Scientist: The target is a bacterial HEPN domain-containing protein.

Its sequence: MNALVAEWLAKAEQDYHSARRDYRARKFPNYDGAGFHAQQCIEKYLKGFLVSCGQPSAWGHDLLAITEKCLPFFPELELEKPLLALLTKFGVRYRYPGESALKADAKNAIKAMEQLRKLIREKLKLSD

The starting minibinder: MTELEKKMYEKVLKFGKEFGMDSKDIDDLHDYFVVTLVPEDIVNDDEAFRKLLKEEYEEYLES

Computed backbone of the complex, before any changes:
């Protein structure tokens, strides 16, 4: 595996675990944080995927825009656009005063992260 | 609740008693397994599920 790809995936895995810890926390669950880290996890997976295809990593946080760059190498992502659209909202929406994620919002973000992470890891021929 | 989610609950309850989990812990870990999409083949394997629950409960206690 290319060292830069491995670094992207390692950073994505940090967000993966942070999202799960924020959601599952016994005393003070952080649903804003869970959603944010779920979006960051998939963003970094997509950027790592592009690098694995010999492409520059995409800029920005819009998962749909990054997905468009992945589609020539990863056509299966087209079917996942609803989940990618849902996740991309978490990159911005809950970072400012006035809106907070409910548990149901974070639940949907974690589910989307789990499905997309599995799909991307399978495409990269990674175990589990 | 789907049949798989009901089975998850039954397994969390069964092994959670072994680990001293209270009702809140059981509800939280069941929800977590539903949300993280634990595969049915893990849910149907008692040793795998028990190991997973023990590991997640230990992390949960520290959070």
């Amino acid at each position: 595996m290319n060292a830069l790809v491995a670094e992207w995936l390692a950073k994505a895995e940090q967000d993966y675990h942070s999202a799960r810890r924020d959601y599952r926390a016994r005393k003070f669950p952080n649903y804003d944080g869970a959603g944010f880290h779920a979006q960051q996890c998939i963003e970094k997976y997509l950027k790592g995927f592009l690098v694995s295809c010999g492409q520059p990593s995409a800029w920005g946080h819009d998962l749909l825009a990054i997905t468009e760059k992945c589609l020539p190498f990863f056509p299966e992502l087209e079917l996942e656009k609803p989940l990618l659209a849902l996740l991309t909202k978490f990159g911005v929406r809950y970072r400012y005063p006035g809106e907070s994620a409910l548990k149901a919002d974070a639940k949907n973000a974690i589910k989307a992260m789990e499905q997309l992470r599995k799909l991307i890891r399978e495409k990269l021929k990674l175990s589990d | 609740m789907t049949e798989l989610e009901k089975k998850m609950y039954e397994k969390v309850l069964k092994f959670g008693k072994e680990f001293g989990m209270d009702s809140k812990d059981i509800d939280d870990l069941h929800d977590y397994f539903v949300v993280t999409l634990v595969p049915e083949d893990i849910v149907n394997d008692d040793e795998a599920f028990r190991k997973l629950l023990k590991e997640e409960y230990e992390e949960y206690l520290e959070s």

Nothing here is measured experimentally; structures and binding effects alike are computational predictions.

If the binder carried D31E, would its binding get stronger?

Colleague: No, it is predicted to weaken instead. D31, in the binder's second helix, rests against target Y23, hydrogen-bonds to it and forms a salt bridge with target K103. Glutamate keeps the Y23 contacts but loses the bridge, and binder K24 loses its hydrogen bond to the target's R26 backbone. The extra methylene probably puts the charge out of position.

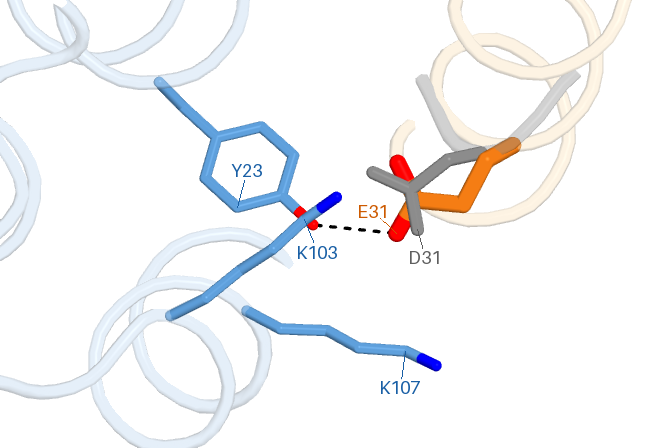
D31E is shown with target Y23, K103 and K107, the old side chain in gray, the new in orange and target residues in blue. These views use one predicted model apiece and draw its polar contacts as dashes; the text goes by what most predictions agree on, which may be fewer bonds.

Scientist: Can the D25E candidate out-bind the parent, our best design so far?

Colleague: No, it ties in the predictions. Binder D25, also in helix 2, pairs with target R26, whereas glutamate finds no lasting partner. Binder K24 and S63 each lose a contact too, while the backbone of binder L61 gains a hydrogen bond to R26, which may compensate.

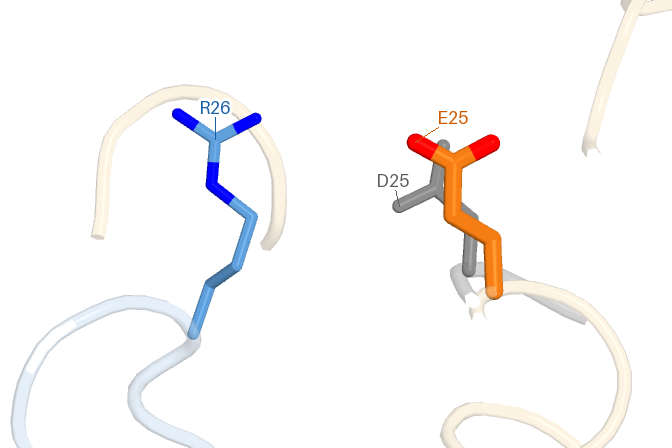
D25E is shown with target R26.

Scientist: Is Y32E harmful or helpful?

Colleague: Very harmful, going by the predictions. Binder Y32, in helix 2, lies against target R20 and R24 and hydrogen-bonds to R20. An acid might seem suited to arginines, but this candidate cannot be placed reliably on the target. The broad ring may matter more here than charge.

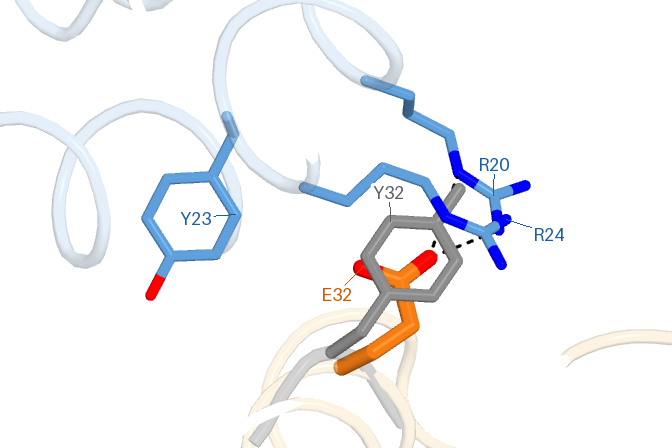
Y32E is shown with target R20, Y23 and R24.

Scientist: Quick question: does L61M make it bind better?

Colleague: No, predicted binding stays about the same. Binder L61, in helix 4, only grazes target R26. Methionine settles against that arginine, but the added contact brings no evident benefit, so leucine stays.

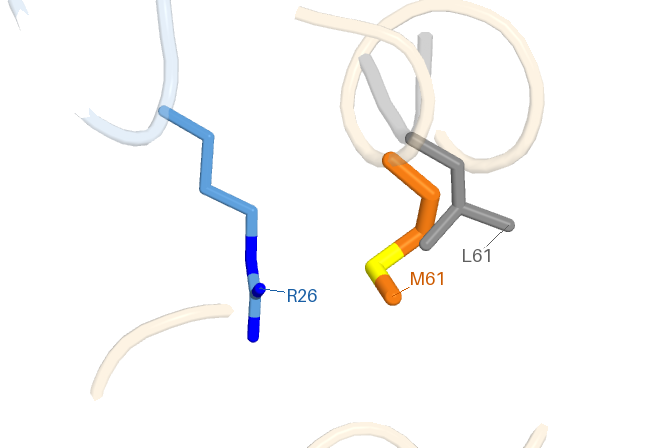
L61M is shown with target R26.

Scientist: Could Y32M give the binder a tighter hold?

Colleague: No, a much looser hold is expected. Methionine gives up the hydrogen bond to target R20 but still touches R20 and R24 and adds target Y23. Those contacts alone don't explain so large a drop. Perhaps a flexible chain supports the arginines less well than a flat, rigid ring.

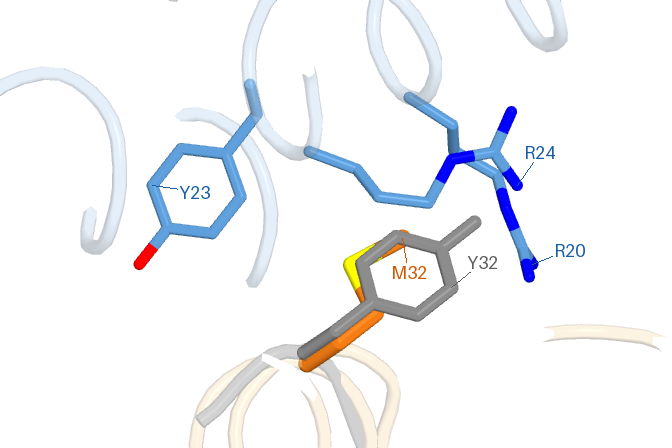
Y32M is shown with target R20, Y23 and R24.

Scientist: Would binding get stronger with T36N?

Colleague: No, it is predicted to weaken sharply. Binder T36, at the end of helix 2, nestles against target R20 and E114. With asparagine, no dependable bound arrangement emerges. Asparagine is more polar and lacks threonine's methyl group and beta branch, so it may fit this spot poorly.

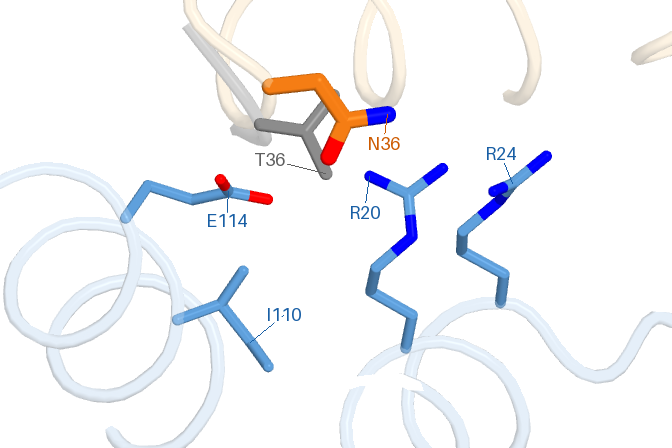
T36N is shown with target R20, R24, I110 and E114.

Scientist: Can T36A out-bind the parent?

Colleague: No, it falls short in the predictions. Alanine loses threonine's contact with target R20 and only brushes target E114, although binder Y32 now reaches target Y23. The setback is smaller than with asparagine, and suggests that alanine leaves useful space unfilled.

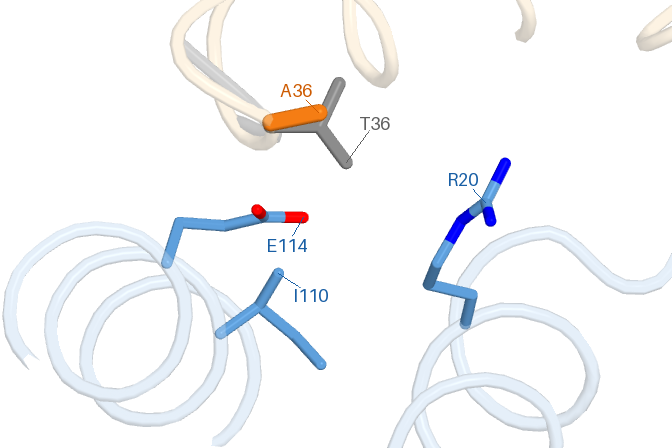
T36A is shown with target R20, I110 and E114.

Scientist: Does S63E hurt or help?

Colleague: It hurts predicted binding. S63, the binder's last residue, sits against target A25 and hydrogen-bonds to the target's R26 backbone. Glutamate keeps only the A25 contact, and binder L37 parts from target Q115. Binder D22, Y32 and Y60 gain contacts with target R26, R24 and A25, respectively, but these apparently don't make up for the losses.

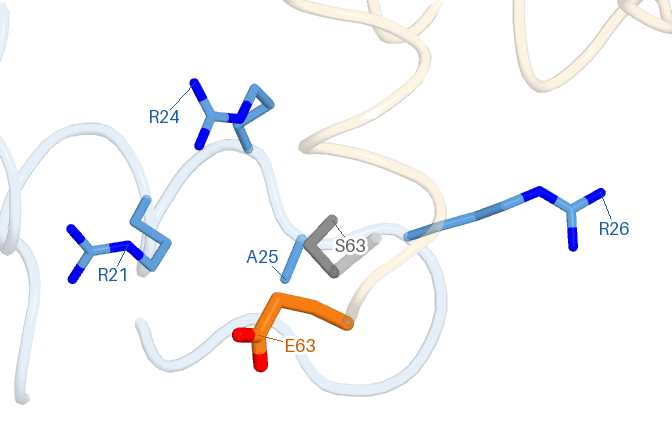
S63E is shown with target R21, R24, A25 and R26.

Scientist: Does D22E make the binder bind better?

Colleague: No, computed binding hardly changes. D22 lies in a binder loop, just within reach of target R26. Glutamate, though longer, makes no persistent contact, so there seems to be little lost or gained.

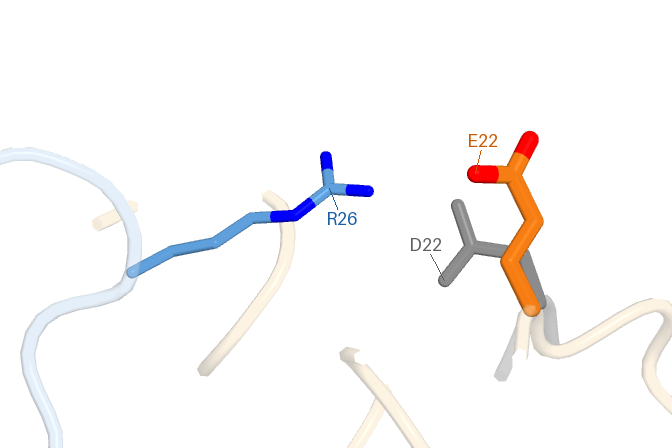
D22E is shown with target R26.

Scientist: Could Y32L tighten the hold?

Colleague: No, the modelled hold is far looser. Leucine keeps tyrosine's contact with target R24 but loses target R20 altogether, and binder Y60 also comes away from R24. Taken with methionine, this suggests that hydrophobicity is not enough. An aromatic face can stack against arginine in a way neither replacement can.

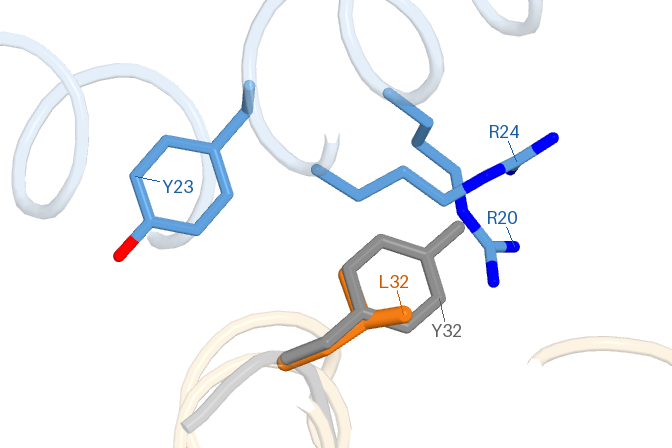
Y32L is shown with target R20, Y23 and R24.

Scientist: If the binder carried S63D, would binding strengthen?

Colleague: No, it is expected to weaken. Aspartate stays against target A25 and adds a salt bridge to target R24, while binder D22 and Y32 gain polar contacts with target R26 and R24. However, binder positions 63 and 24 both lose their hydrogen bonds to the R26 backbone. Serine's hydroxyl can donate a hydrogen bond and a carboxylate cannot, which may be why both acids fare worse.

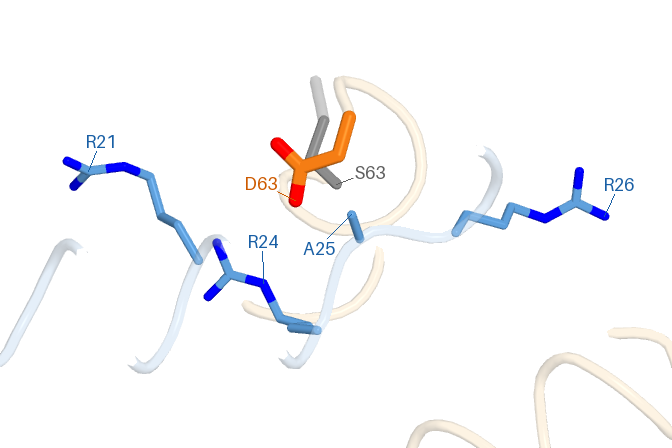
S63D is shown with target R21, R24, A25 and R26.

Scientist: Can the E56R candidate out-bind the parent?

Colleague: No, the prediction is a tie. Binder E56, in helix 4, forms salt bridges with target R20 and R24. Arginine removes both and puts a positive charge near R20, and binder K24, T36 and Y60 each lose a contact. That sounds costly, so the contacts don't explain the tie.

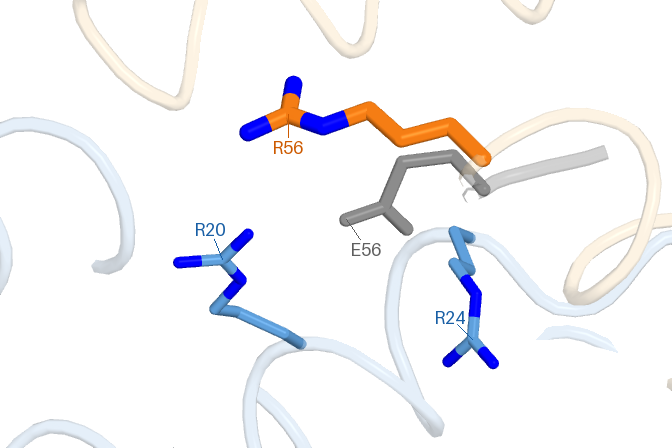
E56R is shown with target R20 and R24.

Scientist: Is K24E harmful or helpful?

Colleague: Harmful, by the predictions. Binder K24 reaches from helix 2 to hydrogen-bond with the backbone of target R26. Glutamate makes no lasting contact, plausibly because it cannot replace lysine as a donor.

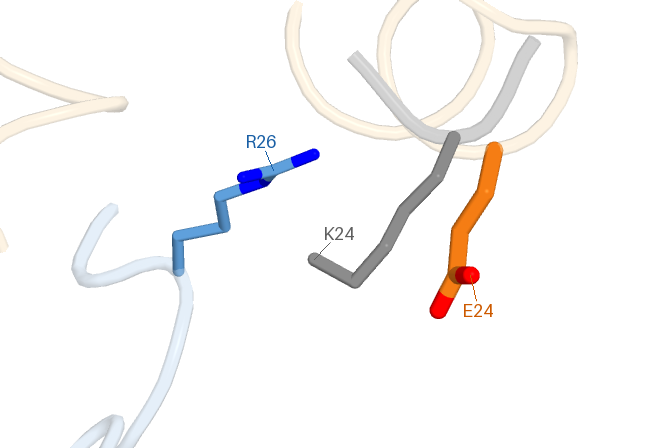
K24E is shown with target R26.

Scientist: Does K24F improve binding?

Colleague: No, it is predicted to bind worse. Phenylalanine also loses the bond to target R26 and finds nothing in exchange. That bond disappears in some tied candidates too, so its loss is probably only part of why lysine is preferred.

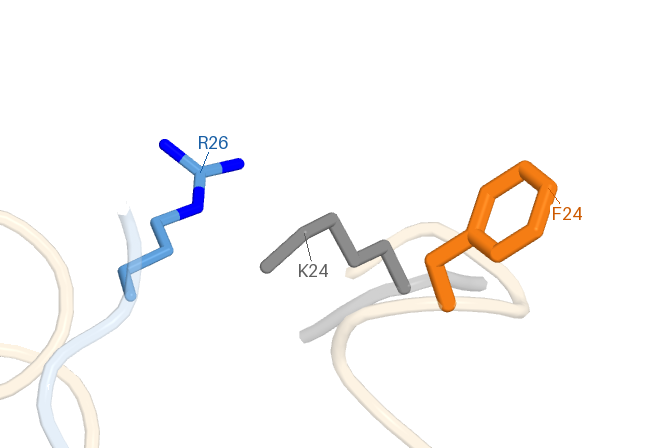
K24F is shown with target R26.

Scientist: Could V35M give a tighter hold on the target?

Colleague: No, a far looser one is predicted. Binder V35, in helix 2, fits against target Y23, K107 and I110. The methionine candidate has no trustworthy docked position, so its contacts are unknown. The longer side chain may crowd a place where the helices approach closely.

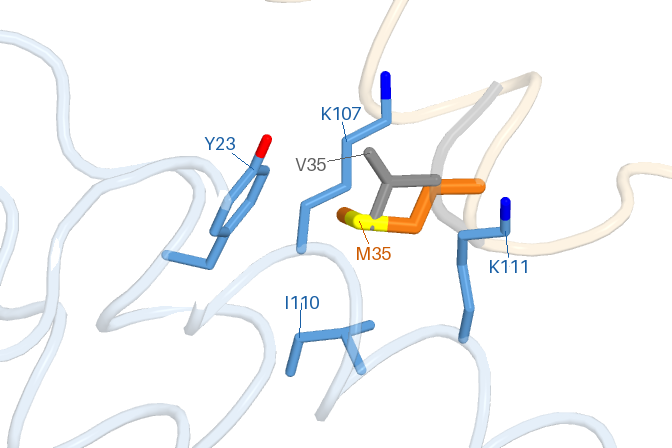
V35M is shown with target Y23, K107, I110 and K111.

Scientist: Would E56D make binding stronger?

Colleague: No, it is expected to stay about the same. The shorter acid keeps the salt bridge to target R24 but loses target R20, and binder K24 lets go of the target backbone. Since arginine ties here as well, this position seems tolerant. The parent is still the starting design.

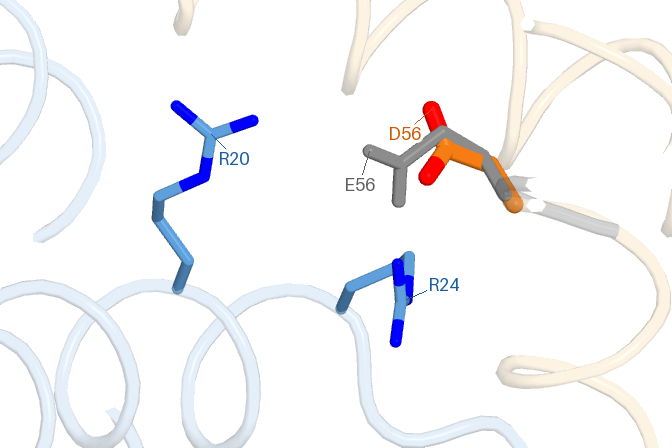
E56D is shown with target R20 and R24.

Scientist: Can Y32F out-bind the parent?

Colleague: Yes, it can in the predictions, and it becomes the new parent. Removing tyrosine's hydroxyl costs the hydrogen bond to target R20, but the ring still lies against R20 and R24 and now meets target Y23. Methionine touches the same residues and fares far worse, which suggests that the aromatic ring is what counts and the hydroxyl is dispensable.

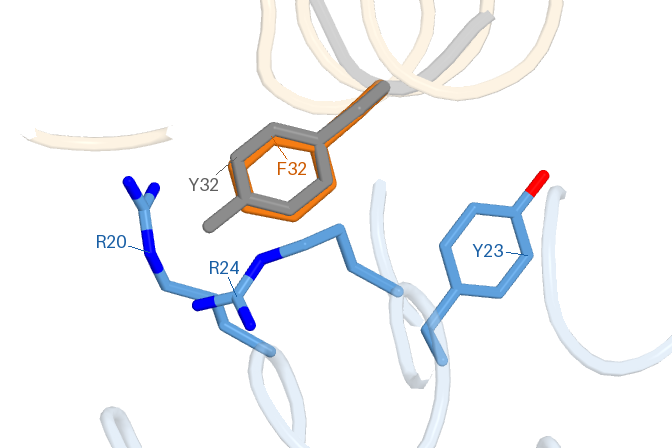
Y32F is shown with target R20, Y23 and R24.

Scientist: On that parent, is D45N harmful or helpful?

Colleague: Neither, as computed. Position 45 is in a binder loop, where neither aspartate nor asparagine keeps contact with the target, so removing the charge presumably matters little. The mutation is not kept.

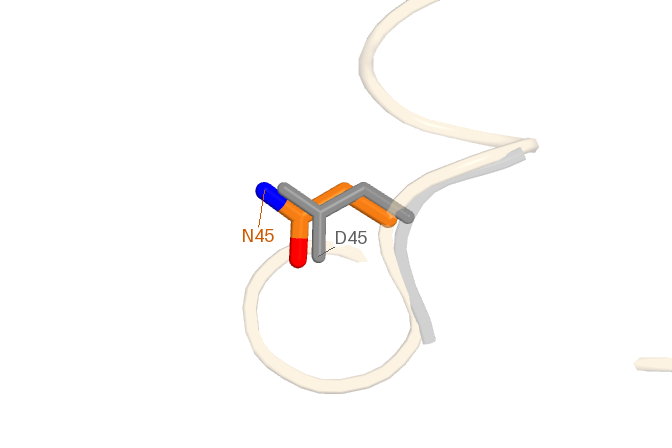
D45N is shown, with no target residue near enough to draw.

Scientist: Does V35A make it bind the target better?

Colleague: Yes, predicted binding goes up, and the mutation is kept alongside Y32F. Alanine loses valine's contact with target I110 but stays against target Y23 and K107. Binder V34 now leans on K107, and binder L37 picks up target K111, a contact also seen in the starting design. A smaller side chain may let the helix settle closer, which fits methionine's poor result.

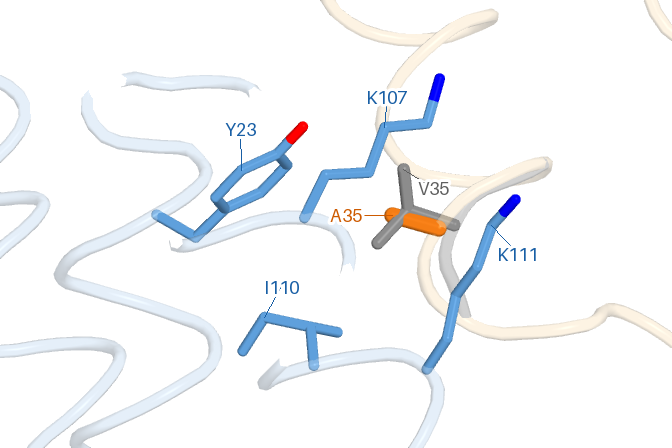
V35A is shown with target Y23, K107, I110 and K111.

Scientist: Which design is best overall?

Colleague: Y32F+V35A. It is predicted to bind far better than the starting design, and its interface is modelled with confidence.

Its sequence: MTELEKKMYEKVLKFGKEFGMDSKDIDDLHDFFVATLVPEDIVNDDEAFRKLLKEEYEEYLES

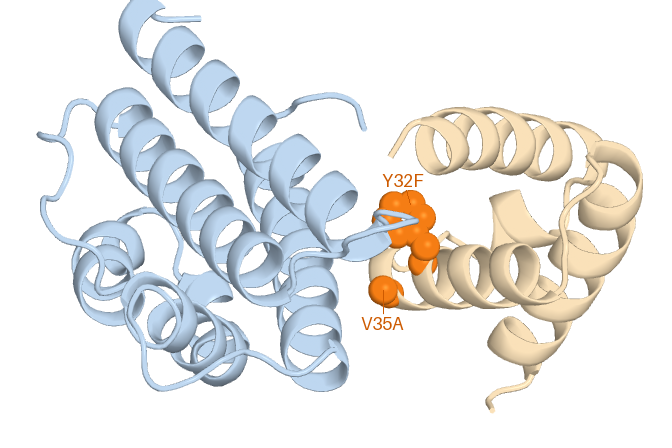
The whole final complex is shown with the target in pale blue, the binder in pale orange and the Y32F+V35A side chains as orange spheres.

Scientist: What does this target want from a binder?

Colleague: Although the site is rich in arginine and lysine, the predictions mostly favor a close fit along binder helix 2. That means an aromatic ring at 32, preferably phenylalanine, against target R20, Y23 and R24; a small alanine at 35 against target Y23 and K107; and threonine at 36 against target R20 and E114. Binder V34 and L37 extend that surface. At 31, the short aspartate is preferred, and in the final model it engages target Y23, K103 and K107.

At the target's loop, the predictions favor binder K24 and S63, both hydrogen-bonded to the R26 backbone. Binder D25, E56 and E59 supply salt bridges and binder Y60 lies against target R24 and R26, though 25 and 56 tolerate the mutations tried, and 59 and 60 are untested.

The predictions argue against a nonaromatic residue at 32, a long one at 35, asparagine or alanine at 36, glutamate at 31, and replacing binder K24. Nor do they reward adding acids simply because the site is positive: at binder positions 24, 32 and 63, that lowers predicted binding.